Replacing side chains in a minibinder for YmcA

The target is the cell fate regulator YmcA.

Target sequence: MNKPYSTEDILAKTKIIAEHLSSAEQVRFYRQAEAKISANQKVQRLVDEIKKLQKESVNLQHFQKHEAYKQNEAKIDRLQAELNSIPVVQEFRQSQEEVNDFLQLMVNLMSKRVADEAERHPEPREQE

Starting binder sequence: SLEELIELFFENVEKMKKLLKKIKEQNFIGPPIKNFSDPFSLFIAIVAIFDMILDLAEEEEEE

The two are predicted to dock like this:
Amino acid sequence: MNKPYSTEDILAKTKIIAEHLSSAEQVRFYRQAEAKISANQKVQRLVDEIKKLQKESVNLQHFQKHEAYKQNEAKIDRLQAELNSIPVVQEFRQSQEEVNDFLQLMVNLMSKRVADEAERHPEPREQE
Amino acid sequence: SLEELIELFFENVEKMKKLLKKIKEQNFIGPPIKNFSDPFSLFIAIVAIFDMILDLAEEEEEE
Repeated sequence: MNKPYSTEDILAKTKIIAEHLSSAEQVRFYRQAEAKISANQKVQRLVDEIKKLQKESVNLQHFQKHEAYKQNEAKIDRLQAELNSIPVVQEFRQSQEEVNDFLQLMVNLMSKRVADEAERHPEPREQE
Repeated sequence: SLEELIELFFENVEKMKKLLKKIKEQNFIGPPIKNFSDPFSLFIAIVAIFDMILDLAEEEEEE
């Protein structure tokens, strides 16, 4: 690094970036939907049960318990269908996709700009 | 150095792509991911590194 950055400089940049990110409509939508999900006990119970069954399925597949595995996967499918039918879950899934697309777009734009900078500095400089 | 920042930038971009892919492929709402600060925190770090890269690139071009 040709010029050291202080901890205060980095922190100041991150605060500015975080403020701009928080104002993005996609981020606000995601945070609102996330708050509703976190407060919904039915959703949390379904999620916990699905996670438990998914762990059981890994073990059943490993020990080649095919009938029990199929029954467990069917139970997971039913619980996932129930979870997906809940409006707040549908809202969260949409918000998650919108935020994901937004972040991916931003990362792709920055990557293109940095790649262009890398091409302008392909080798260490030598004096002519 | 500028080269080190560019390397760090792309390392974090790869982490971000993997994280975003994992999130998209999960067809399932996990537990409250309040401690999963990570698509936003990682993005903020990427932007900070990006700004440092642009700042250093401008200094090297300025005569």

All structures and binding outcomes here are computed predictions, and none has been measured experimentally.

Problem: What does F9Y+F50L+E60A do to the starting binder?

Solution: It is predicted to diminish binding, so the start remains the running best. In the binder's first helix, Tyr9 keeps its packing and adds hydrogen bonds to target Ser111. In the second, Leu50 retains target Met110 but loses Arg113 and Val114, while position 60 only grazes the target. The smaller side chain at 50 may be the cost.

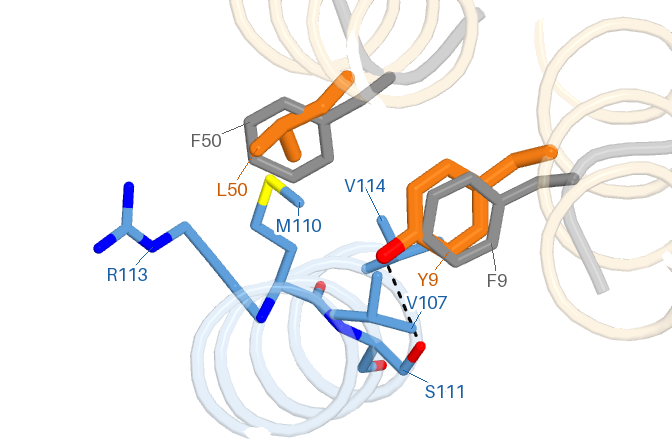
F9Y and F50L near target Met110, Ser111 and Val114, with old side chains gray, new ones orange and target residues blue. In every panel, a dashed line is a polar contact in that particular model; some don't hold up in repeat predictions, and the text doesn't count them.

Problem: How does L5R+K34Y+F50M compare with the start?

Solution: The modelled interaction gets much weaker, and the set is dropped. No reliable pose emerges, so the new contacts are unknown. Binder Leu5 and Lys34 had little contact to lose, which casts suspicion on replacing the Phe50 ring with flexible methionine.

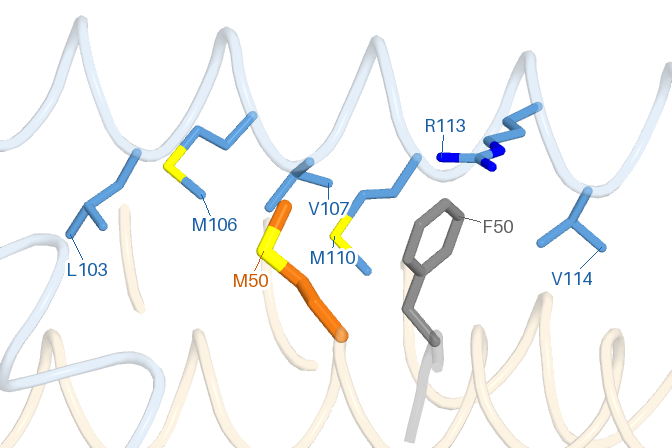
F50M beside target Met110, Arg113 and Val114.

Problem: What follows from F10L+E60T+E61G?

Solution: Predicted binding hardly changes, and the start stays. Binder Leu10 loses phenylalanine's packing against target Ser111, Val114 and Ala115, and Thr60 makes no lasting contact. Gly61 gives up a salt bridge to target Arg120 but also removes a like charge near Glu117, effects that may cancel.

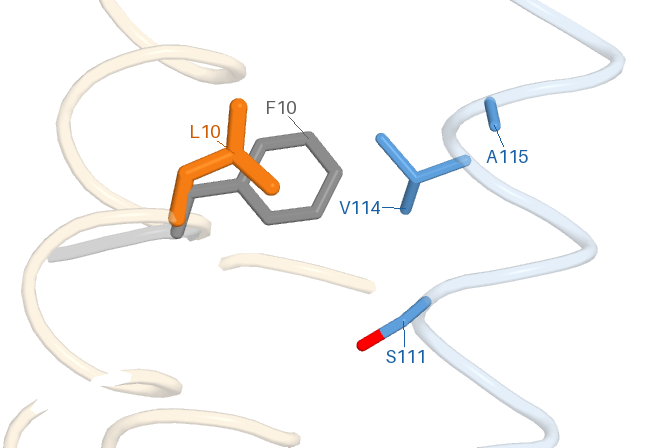
F10L with target Ser111, Val114 and Ala115.

Problem: How does the binder fare with F9Y+K17R+M52Q?

Solution: The set is predicted to be severely damaging and is discarded. Binder Phe9 lay against target Met110, Ser111 and Val114, Met52 against Tyr5 and Ile10, and Lys17 at the margin. The variant has no dependable pose to explain the loss. Tyr9 still packed in the first step, so it may not be solely responsible.

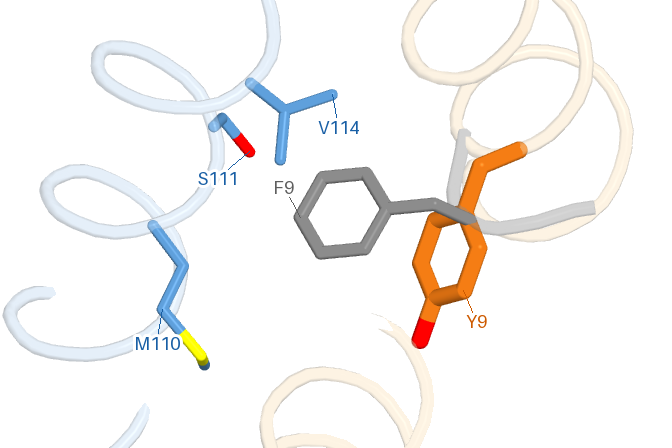
F9Y, overlaid on the earlier pose, near target Met110, Ser111 and Val114.

Problem: What is the effect of F9K+K34N+D55I?

Solution: Predicted binding falls sharply, leaving the start as the running best. The pose is uncertain, but the binder trades Phe9 for a charge at a largely nonpolar patch, and Ile55 cannot reproduce aspartate's salt bridge to target Lys13. Either could matter more than the peripheral change at 34.

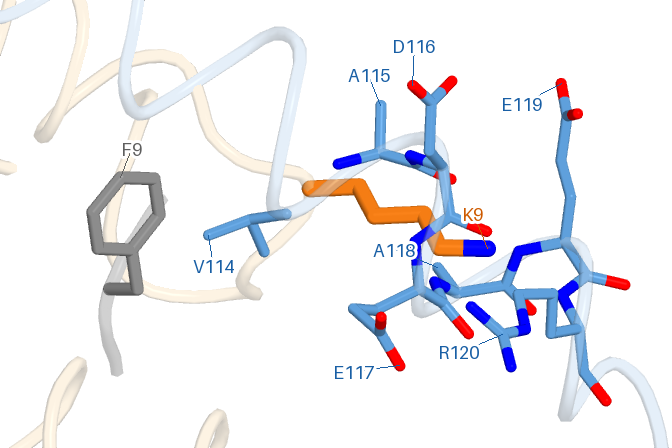
F9K, overlaid on the earlier pose, with target Val114, Ala115 and Ala118.

Problem: What happens with E3Q+F36M+P39L?

Solution: The modelled interaction gets stronger, and this becomes the running best. In the binder's second helix, Met36 meets target Tyr30, Gln96, Val99 and Asn100, where phenylalanine had no stable contact. Leu39 settles against target Leu103, which proline only brushed, and Gln3 stays peripheral. Better nonpolar packing and removal of a helix-straining proline are both plausible causes.

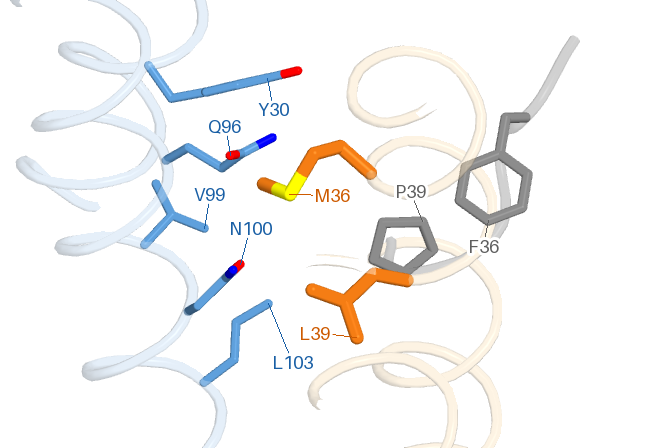
F36M and P39L near target Tyr30, Val99 and Leu103, with the old binder overlaid on the new pose.

Problem: What does E7K+F28S+L56A do to the new running best?

Solution: It is predicted to be tolerated, without gain, and is not kept. Binder positions 7 and 56 have no lasting target contact before or after. Loop residue Phe28 only skims the target in this pose, so serine probably sacrifices little.

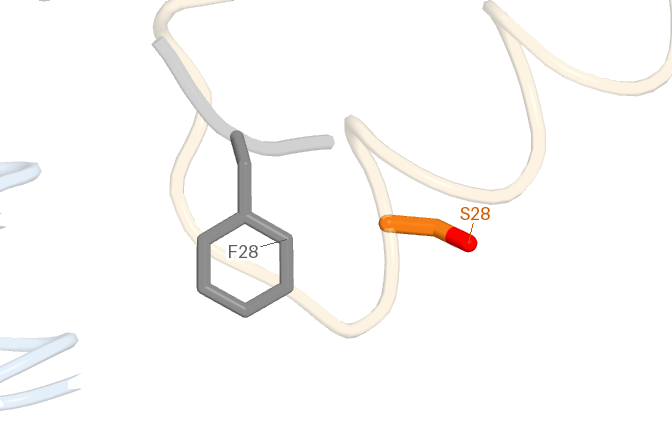
F28S, with the old binder overlaid on the new pose and no target residue near enough to draw.

Problem: How does N27E+I33R+M52Q fare?

Solution: It is predicted to boost binding and joins E3Q+F36M+P39L in the running best. Early in the binder's second helix, Ile33 rested against target Glu34 and Phe92; Arg33 instead forms a salt bridge with Glu34 and a hydrogen bond with Ser38, suiting that polar surface. In the loop, Glu27 contacts target Gln80, replacing asparagine's hydrogen bond to Arg93, and binder Phe28 now engages target Ile37, Gln80 and Leu83. Gln52 loosens its contact with target Tyr5. Both the charge pair and the reseated loop may contribute.

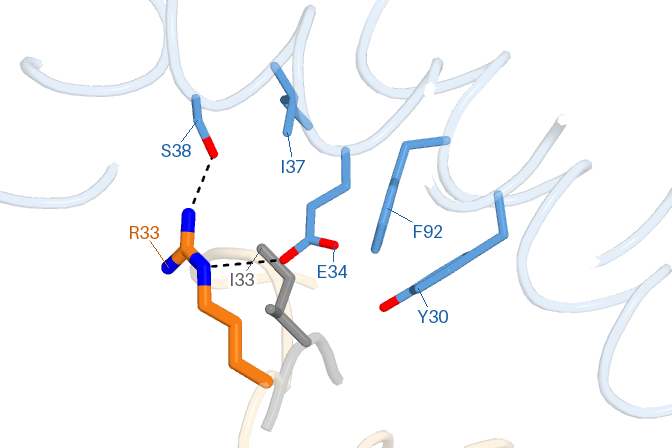
I33R with target Glu34, Ser38 and Phe92.

Problem: What does M16F+D51L+E62R change?

Solution: The modelled interaction is about as strong, and the running best stands. Binder Phe16 keeps methionine's contacts with target Leu103 and Val107 and adds Gln104, Leu51 leans on target Lys13, and Arg62 remains free. These additions may be offset by binder Phe43 losing target Met110.

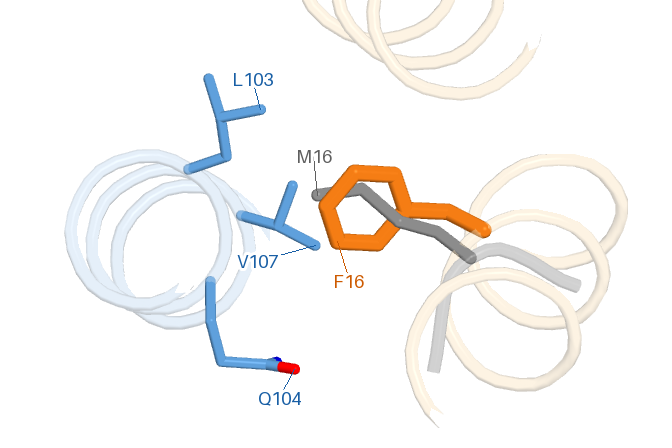
M16F beside target Leu103, Gln104 and Val107.

Problem: What comes of F10N+P32Y+M36Q?

Solution: Predicted binding stays level, so nothing is carried forward. Binder Tyr32 extends the loop's contact from target Phe92 to Glu34, Ile37 and Ser38. Gln36 keeps target Tyr30 and hydrogen-bonds to Gln96 and Asn100. Asn10 loses its packing, the second time Phe10 has been removed without a net predicted cost.

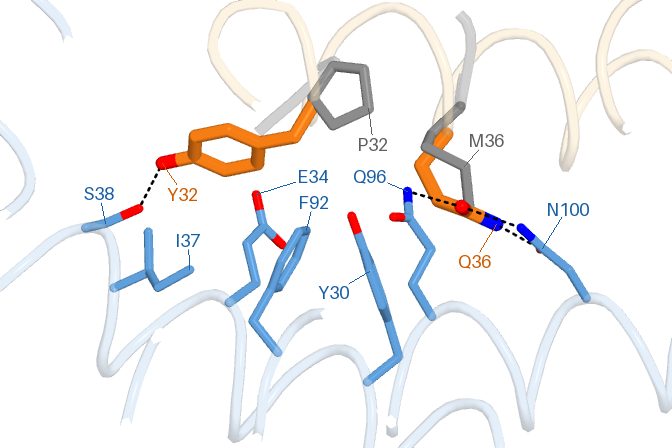
P32Y and M36Q among target Tyr30, Ser38, Phe92, Gln96 and Asn100.

Problem: How does Q52E+E59D+E61Y compare?

Solution: These replacements are predicted to be neutral and are set aside. Binder Glu52 gains a salt bridge to target Lys13, Asp59 still grazes Lys3, and Tyr61 packs against Arg120 instead of pairing with its charge. Charge pairs near the binder's end may be worth little because water competes for them.

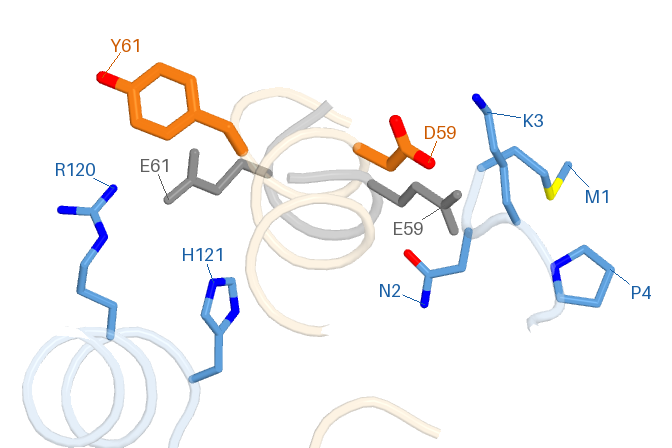
E61Y and E59D near target Lys3 and Arg120.

Problem: What results from Q3Y+A48L+D55Y?

Solution: The modelled interaction barely shifts, and the running best holds. Binder Tyr3 contacts target Glu123 as glutamine did, and the larger Leu48 reaches target Lys13 and Ile17. Tyr55 moves to target Lys3, abandoning aspartate's bonds to Tyr5 and Lys13. Binder Asp51 takes over both bonds, which may cushion the loss.

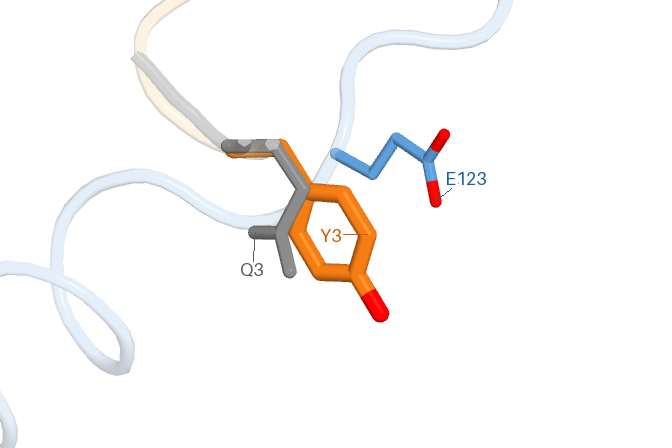
Q3Y next to target Glu123.

Problem: What does M36A+F40W+F50V do?

Solution: It is predicted to diminish binding greatly and is discarded. Binder Ala36 still touches target Tyr30. Trp40 keeps target Leu21 and Val27 and adds Ser22, but loses Val99 and Leu103, suggesting that the bigger ring fits poorly between these helices. Val50, like leucine earlier, retains only target Met110. The loss cannot be assigned to one replacement.

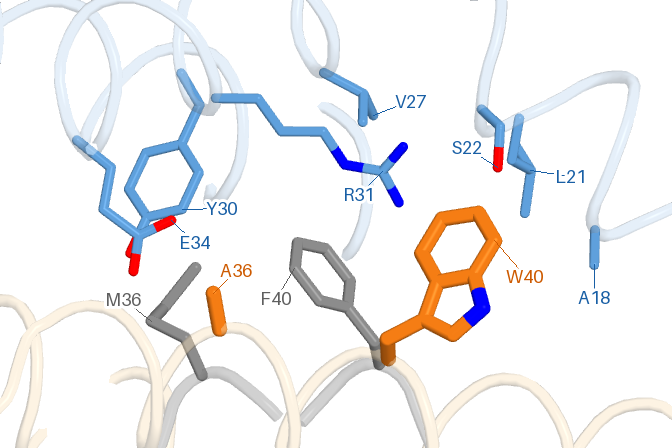
F40W and M36A with target Leu21, Ser22, Val27 and Tyr30.

Problem: How does the running best respond to I29L+R33K+I46W?

Solution: The modelled interaction becomes far weaker, so the set is dropped. Binder Lys33 preserves the salt bridge to target Glu34 but loses Ser38. Trp46 spreads from target Met110 onto Met106 and Val107, while Leu29 remains marginal. Binder Glu27 and Phe28 both lose target Gln80. The bulky tryptophan may disturb the fit, though the contacts do not clearly explain so large a fall.

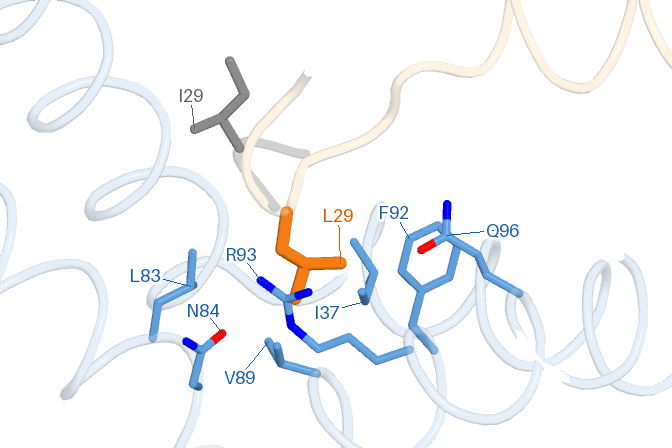
I29L near target Leu83 and Arg93.

Problem: What is the outcome of F9Q+Q26N+E60S?

Solution: Predicted binding declines, and the running best is unchanged. Binder Gln9 only brushes target Val114, giving up phenylalanine's packing there and on Met110 and Ser111. Positions 26 and 60 had little contact, so the lost ring is the likeliest cause, although the loop also lets go of target Gln80.

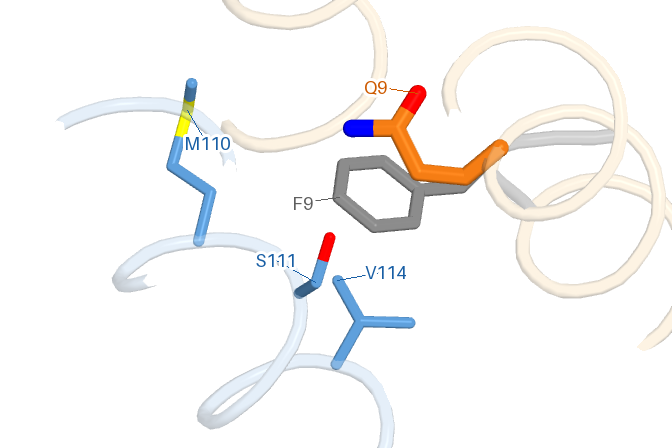
F9Q with target Met110, Ser111 and Val114.

Problem: What happens with F28S+M36L+L56A?

Solution: The set is predicted to be damaging and is not kept. Binder Phe28 had come to rest against target Ile37, Leu83, Val89, Phe92 and Arg93, a mostly hydrophobic patch that serine cannot cover. Leu36 keeps target Tyr30, and Ala56 makes no stable contact. F28S and L56A were tolerated before the loop moved, suggesting that the ring's value depends on the pose.

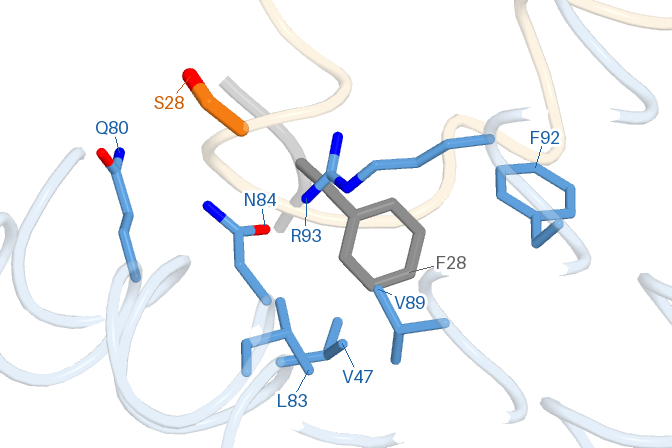
F28S near target Leu83, Val89, Phe92 and Arg93.

The best design overall carries E3Q+N27E+I33R+F36M+P39L+M52Q. It has a confidently modelled interface and is predicted to bind more strongly than the start.

Final binder sequence: SLQELIELFFENVEKMKKLLKKIKEQEFIGPPRKNMSDLFSLFIAIVAIFDQILDLAEEEEEE

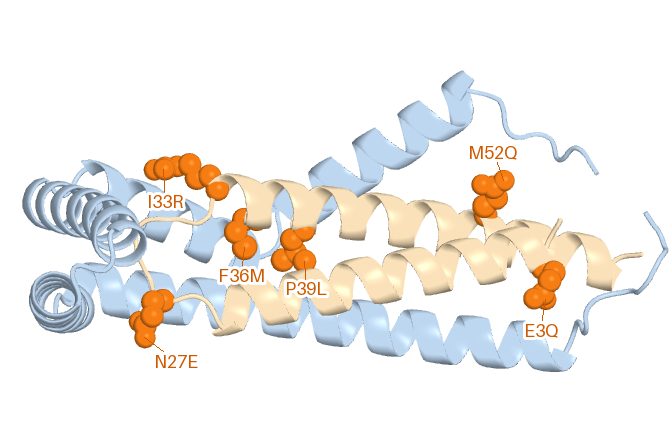
The final complex, with the target pale blue, the binder pale orange and the changed side chains as orange spheres.

The predictions favor a binder that covers the hydrophobic faces of YmcA's helices with well-fitted side chains. Binder Phe9 and Phe50 sit against target Met110 and Val114, and every set replacing either fared worse. Binder Phe40, Phe43, Ile44 and Val47 cover the adjoining surface around target Ile17, Leu21, Leu103 and Met110.

The favored design also has leucine at 39 against target Leu103, methionine at 36 against Tyr30, arginine at 33 for Glu34 and Ser38, and a loop with Glu27 that seats Phe28 near target Leu83 and Phe92. These features arrived in groups, so their individual worth is uncertain.

The predictions argue against polar replacements at binder position 9, nonaromatic ones at 50, shrinking Phe28 once it is seated and, more tentatively, tryptophan at 40 or 46. Position 10 and the binder's ends appear permissive, and extra contacts at the edges brought no clear predicted gain.